# Minibinder interface review: Rhizobium glyoxalase

A loop tryptophan, with a proline beside it and two arginines on nearby strands, is the most distinctive residue of this site on Rhizobium glyoxalase.

Target: MSGDPDRIEVLPVLPSLDIAETLAFYRDQLGFAKIVHQTPDYLILRRGEMELHFWLTDDRSLPEKTSVYLRGGGIAALHAEYRTKGVSRLSDMEVRPWNMEEFYIHDPHGNLLRFGRIPQP

Starting binder: SSLREEIEELLRVIFRNLNMLEVMLEEMAQKPLDFMDRQDLVMAERYLEEVLEEIAWYRENAPLSPESARLFEEADRRARAALAEARRIRRAQ

Here is the predicted structure of the unmutated complex.
Amino acid sequence: MSGDPDRIEVLPVLPSLDIAETLAFYRDQLGFAKIVHQTPDYLILRRGEMELHFWLTDDRSLPEKTSVYLRGGGIAALHAEYRTKGVSRLSDMEVRPWNMEEFYIHDPHGNLLRFGRIPQP
Amino acid sequence: SSLREEIEELLRVIFRNLNMLEVMLEEMAQKPLDFMDRQDLVMAERYLEEVLEEIAWYRENAPLSPESARLFEEADRRARAALAEARRIRRAQ
């Protein structure tokens, strides 16, 4: 990981019901092509500055109650890419009534990825 | 832009958001809420609380035309009603 070594990062750790299925979705559909770590029960993936961790669980309710919010102006380009690729469970990008332009994706197990930016003029 | 233009733009944004929130809350009142709906409701409540503070500031401190004053009064009434409805829906879950 490059950049300022004193910078503190907050990295999501999401539940996965199947590490291989999670890897296929995030790597092949969402472009998290850098596998930082992979064992039968844990996975770390990166795309640019986005890093996600996954831990294996058999509790189906946990992914359905877990979310991460990814914020940045670059989400418009990301949405266009995902739309072109036909990413599963991809929403439209819309301005929301709380003054954020957002889209979301559910991963195969129900984790909710929300993407937001301040609306552009 | 002038202060008048800024106030007019703020009001346009507030009413756009209130229109969307009223539709969203009406739909939410008719169904069980899923996880994302509950997050949206929290975001809606936070926005409504913040915009009510902003409306109050302009009503107290800004040189408002009679039309802008009327619009802020309407926005205040609708935002308070929406906030009460959002809280009712959340508590019913």
């Amino acid at each position: 990981m490059s950049g300022d070594p004193d910078r503190i990062e907050v990295l999501p750790v999401l539940p996965s019901l199947d590490i291989a299925e999670t890897l296929a979705f995030y790597r092949d559909q969402l472009g998290f092509a850098k596998i930082v770590h992979q064992t039968p029960d844990y996975l770390i993936l990166r795309r640019g500055e986005m890093e996600l961790h996954f831990w294996l669980t058999d509790d189906r309710s946990l992914p359905e109650k877990t979310s991460v919010y990814l914020r940045g102006g670059g989400i418009a380009a990301l949405h266009a890419e995902y739309r072109t690729k036909g990413v599963s469970r991809l929403s439209d990008m819309e301005v929301r009534p709380w003054n954020m332009e957002e889209f979301y994706i559910h991963d195969p197990h129900g984790n909710l990825l929300r993407f937001g930016r301040i609306p552009q003029p | 832009s002038s202060l008048r233009e800024e106030i007019e733009e703020l009001l346009r944004v507030i009413f756009r958001n209130l229109n969307m929130l009223e539709v969203m809350l009406e739909e939410m009142a008719q169904k069980p809420l899923d996880f994302m709906d509950r997050q949206d409701l929290v975001m809606a409540e936070r926005y409504l609380e913040e915009v009510l503070e902003e409306i109050a500031w302009y009503r107290e401190n800004a040189p408002l035309s009679p039309e802008s004053a009327r619009l802020f009064e309407e926005a205040d009434r609708r935002a308070r009603a929406a906030l009460a409805e959002a809280r009712r829906i959340r508590r019913a879950q």

Every structure and binding outcome described here was computed, not measured.

In the 93-residue starting binder, helix 1 lay along the target's Pro97, Trp98 and Asn99. Helix 2 also met Trp98 and reached across the target's strands to Lys65. Each mutant carried replacements in the binder and was compared with the current lead, initially the starting design.

## Helix 1 and the polar contacts

With tyrosine in place of Arg16 and alanine in place of Gln39, predicted affinity was severely compromised. Arg16 had hydrogen-bonded to the target's Asn99, whereas tyrosine found no lasting partner. Alanine gave up glutamine's hydrogen bonds to the target's Ser67 and Arg114, and the binder's Phe35 lost contact with target Thr66. This mutant could not show how the cost was shared between the replacements.

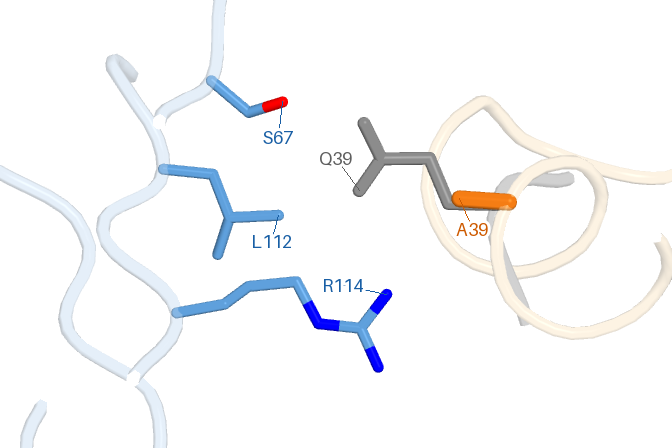
Alanine (orange) in place of Gln39 (gray), with the target's Ser67, Leu112 and Arg114 in blue. Each close-up shows one of several predicted models, with close polar atoms joined by dashes; a bond that most other predictions lack is treated as absent in the text.

When leucine was introduced in place of Asn17, modelled binding held about steady. Leucine still rested against the target's Pro97 and Asn99, though both it and the binder's Arg16 now lacked hydrogen bonds to Asn99. New packing, including the binder's Met20 against target Arg96, may have compensated. The replacement was not kept.

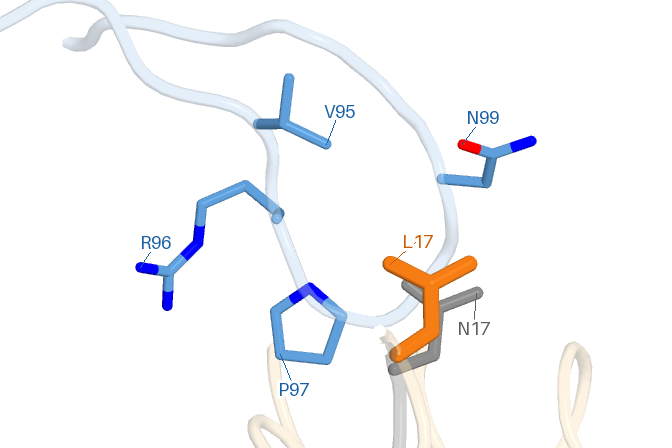
Leucine in place of Asn17, near the target's Val95, Arg96, Pro97 and Asn99.

Carrying isoleucine in place of Leu21, the binder was predicted to be little different from the current lead. Both isomers offered a hydrocarbon surface to the target's Pro97 ring. Added contacts, including a hydrogen bond from the binder's Asn17 to that proline's backbone, brought no clear benefit, and Leu21 stayed.

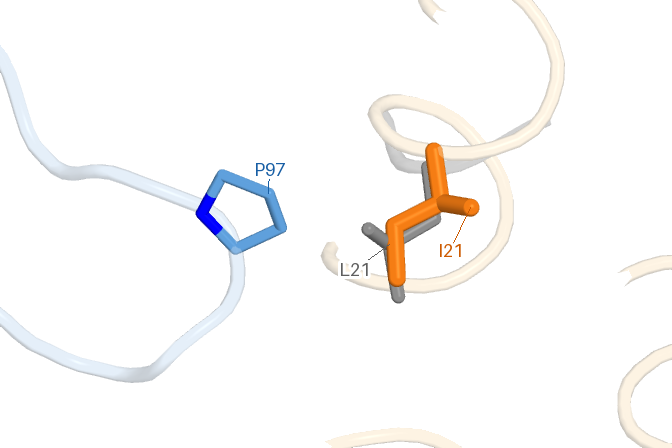
Isoleucine in place of Leu21, beside the target's Pro97.

## Helix 2 over the target's strands

Glutamate in place of Phe35, together with tyrosine in place of Asp40, hurt predicted binding badly. Phenylalanine had covered the target's Lys65, Thr66, Ser67 and Leu112, while the charged glutamate only grazed Glu64 and Lys65. Tyrosine hydrogen-bonded to the target's Arg96 but could not reproduce aspartate's salt bridges to Arg96 and Arg114. Lost packing and lost charge pairing may both have contributed.

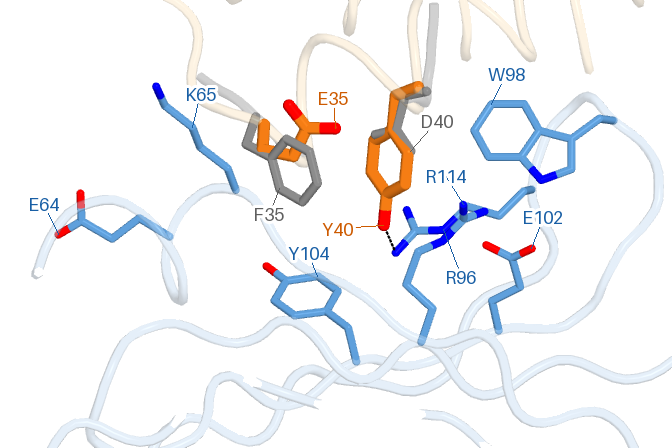
Tyrosine in place of Asp40 and glutamate in place of Phe35, with target residues including Lys65, Arg96, Trp98 and Arg114.

The model estimated that phenylalanine in place of both Gln39 and Tyr47 greatly diminished binding. Phe39 traded hydrogen bonds with the target's Ser67 and Arg114 for packing against Tyr69 and Arg114, and the binder's Asn17 lost its bond to target Asn99. Position 47 still met the target's Trp98, making position 39 the likelier cause, though it was not isolated.

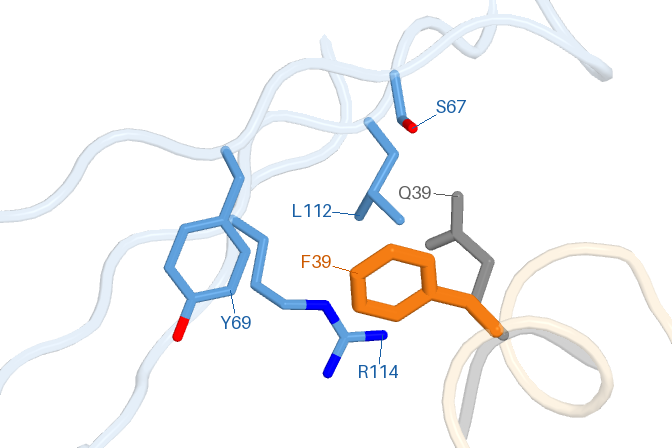
Phenylalanine in place of Gln39, among the target's Ser67, Tyr69, Leu112 and Arg114.

For serine in place of Gln39 alone, computed affinity was compromised. Serine kept a hydrogen bond to the target's Arg114 but made none to Ser67. Polarity was apparently not enough, since bridging both partners seemed to need glutamine's reach.

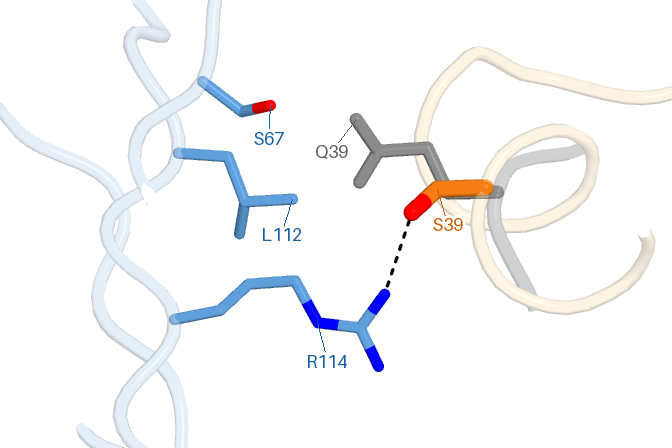
Serine in place of Gln39, with the target's Ser67, Leu112 and Arg114.

## Helix 3 and helix 1

With arginine introduced in place of Glu85, predicted binding stayed roughly level. Neither side chain made lasting contact with the target from helix 3, which probably explains why a charge reversal mattered so little.

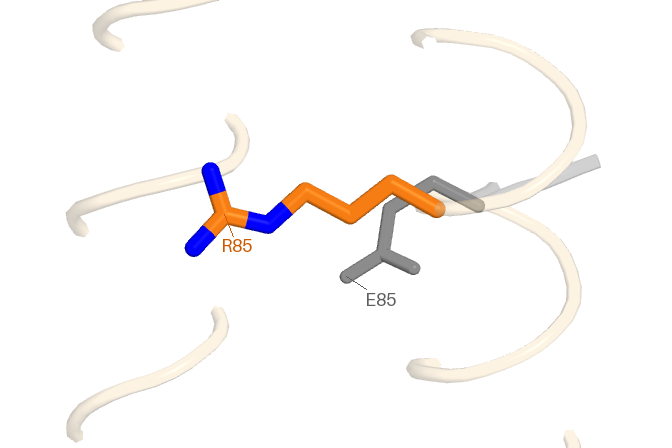
Arginine in place of Glu85, with no target residue near enough to draw.

Carrying alanine in place of Asn17, the mutant was expected to bind much like the current lead. The methyl group only brushed the target's Pro97 and could not hydrogen-bond to Asn99, while the binder's Met20 again picked up target Arg96. Like leucine earlier, alanine suggested that the amide was dispensable. The starting design remained the current lead.

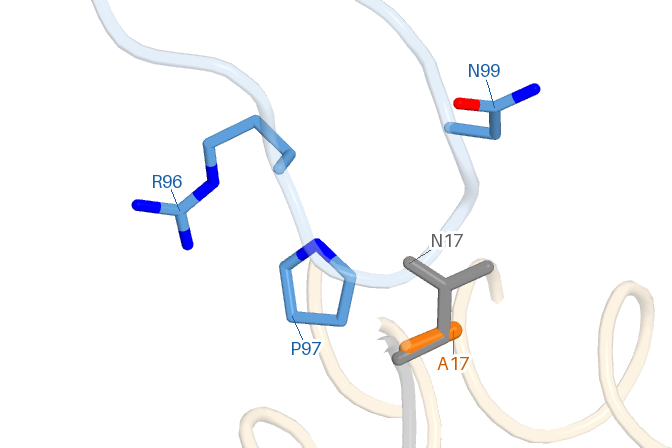
Alanine in place of Asn17, near the target's Arg96, Pro97 and Asn99.

## The face toward the target's arginines and Trp98

Isoleucine in place of Asp40 did great harm to modelled binding. It lay against the target's Trp98 and Tyr104 but left Arg96 and Arg114 without their shared carboxylate. The binder's Met24 and Phe35 also lost contact with target Trp98 and Leu112, respectively. Hydrophobic contact seemed a poor substitute for charge here.

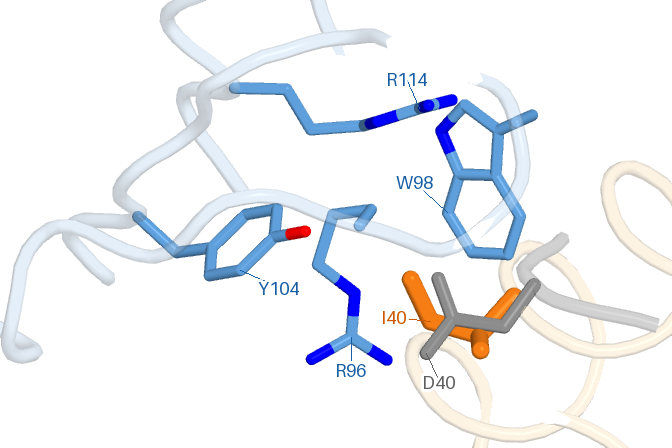
Isoleucine in place of Asp40, among the target's Arg96, Trp98, Tyr104 and Arg114.

By the model's estimate, tyrosine in place of Met36 with lysine in place of Ala44 sharply diminished binding. Methionine had fitted against the target's Tyr104 and Leu112, and alanine had lightly touched Trp98. The mutant could not be placed reliably on the target, so no new contacts were available to explain the loss.

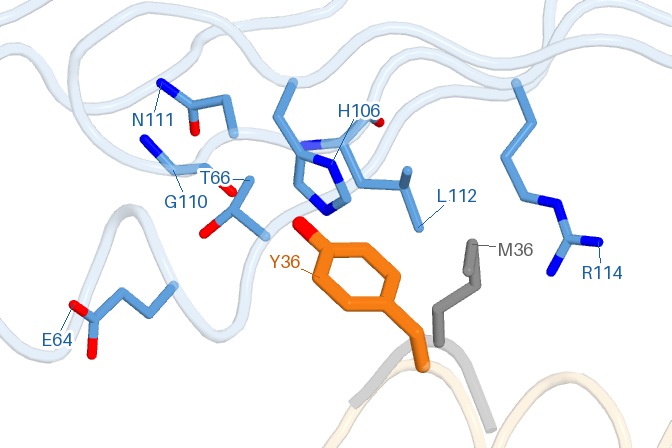
Tyrosine in place of Met36, laid onto the earlier design's pose, near target residues including Thr66, His106 and Leu112.

Predicted affinity for valine in place of Asp40 was heavily compromised. This mutant's placement was also uncertain, but valine, like isoleucine, has no charge with which to pair the target's Arg96 and Arg114.

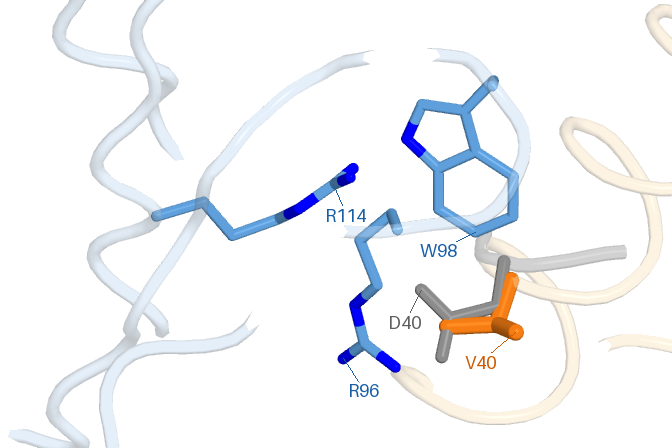
Valine in place of Asp40, with the target's Arg96, Trp98 and Arg114.

Introducing phenylalanine in place of Met43 and methionine in place of Ala44 gave tighter predicted binding. Met43 had rested on the target's Trp98, and the aromatic ring extended that contact to Tyr69 and Arg114. Met44 packed against target Trp98, which alanine had hardly reached, and the binder's Met20 and Met24 gained target Arg96 and Pro97, respectively. Fuller enclosure of the tryptophan plausibly helped, though neither replacement was tested alone. This mutant became the current lead.

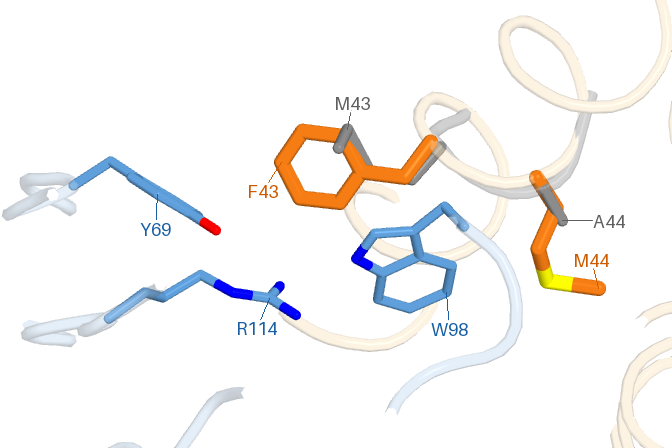
Phenylalanine in place of Met43 and methionine in place of Ala44, with the target's Tyr69, Trp98 and Arg114.

Carrying aspartate in place of the new Phe43, the design was predicted to be a far weaker binder than the current lead. Aspartate still touched the target's Trp98 and formed a salt bridge with Arg114, but it lost Tyr69 and sat near the negatively charged Glu102. The binder's Arg16, Met20 and Phe35 lost contacts too. Repulsion and poorer packing probably outweighed the new bridge.

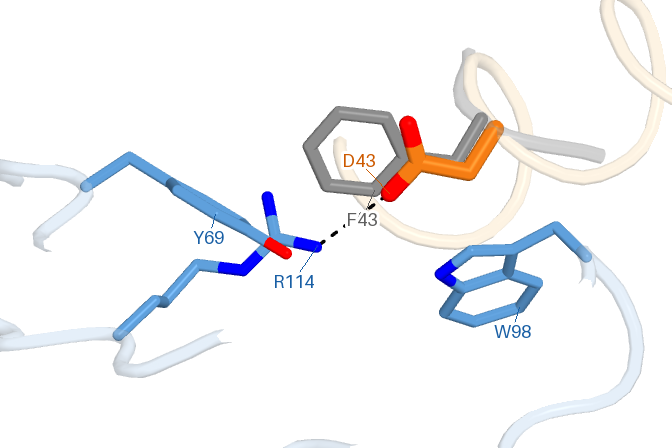
Aspartate in place of Phe43, beside the target's Tyr69, Trp98 and Arg114.

Tyrosine in place of Asp40, this time alone, hurt computed binding severely. It retained contact with the target's Trp98 and hydrogen-bonded to Arg96, but the salt bridges were gone. With isoleucine and valine faring similarly, the missing negative charge was the simplest shared explanation.

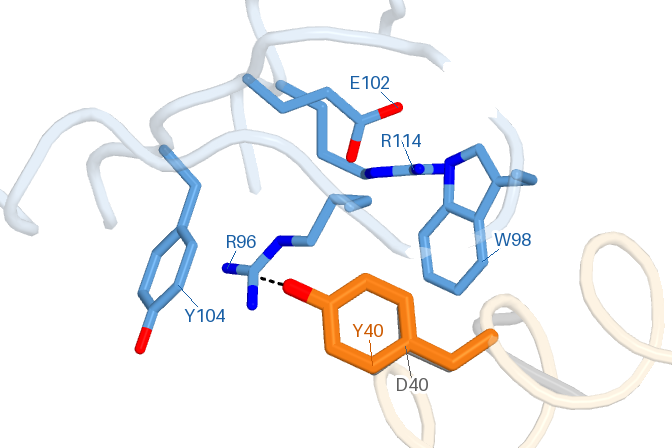
Tyrosine in place of Asp40, with target residues including Arg96, Trp98 and Arg114.

## The hydrophobic flanks

The model estimated that phenylalanine in place of Met24 diminished binding. Methionine had spanned the target's Pro97 and Trp98, whereas the ring met only Pro97. A flexible chain may follow this loop better, and Met24 stayed.

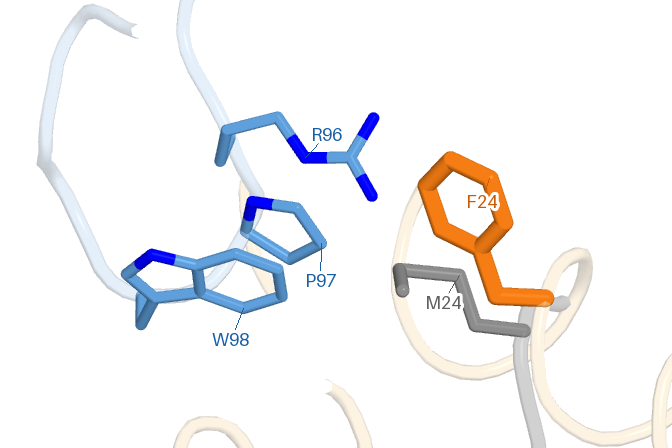
Phenylalanine in place of Met24, near the target's Arg96, Pro97 and Trp98.

With leucine in place of Phe35, predicted affinity improved. Leucine kept contact with the target's Lys65, Thr66 and Leu112 but dropped Ser67, and the binder's Asn17 gained a hydrogen bond to the backbone of target Pro97. The smaller side chain may have let the binder settle better, although the contacts did not clearly explain the gain. The replacement was kept.

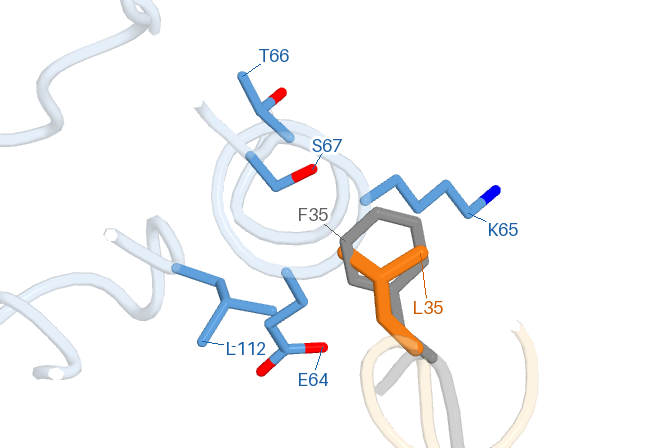
Leucine in place of Phe35, with target residues including Lys65, Thr66, Ser67 and Leu112.

## The whole interface

The best design combined Leu35, Phe43 and Met44. It was predicted to bind better than the starting design, with a confidently modelled interface.

Final binder: SSLREEIEELLRVIFRNLNMLEVMLEEMAQKPLDLMDRQDLVFMERYLEEVLEEIAWYRENAPLSPESARLFEEADRRARAALAEARRIRRAQ

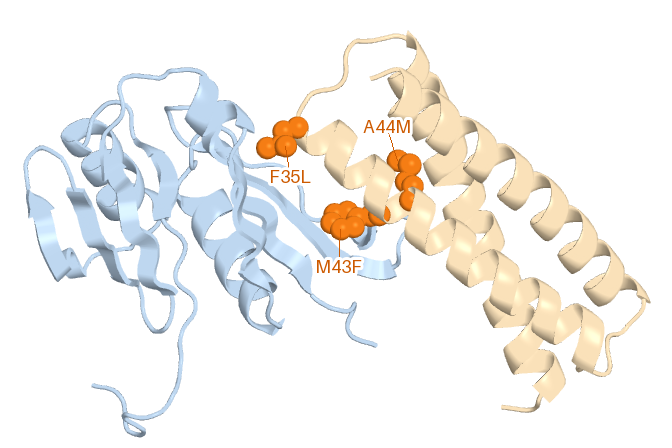
The final complex, with the target pale blue, the binder pale orange and side chains that differ from the start as orange spheres.

The predictions favored a polar center on binder helix 2, with Asp40 pairing the target's Arg96 and Arg114, and Gln39 bridging its Ser67 and Arg114. Around that center they favored hydrophobic packing: the binder's Met24, Phe43, Met44 and Tyr47 against target Trp98, and its Leu35 and Met36 against target Leu112. Binder positions 17, 21 and 85 tolerated the replacements tried, without clear gain. The predictions argued against uncharged residues at binder position 40, shorter side chains at 39, a carboxylate at 43 and phenylalanine at 24.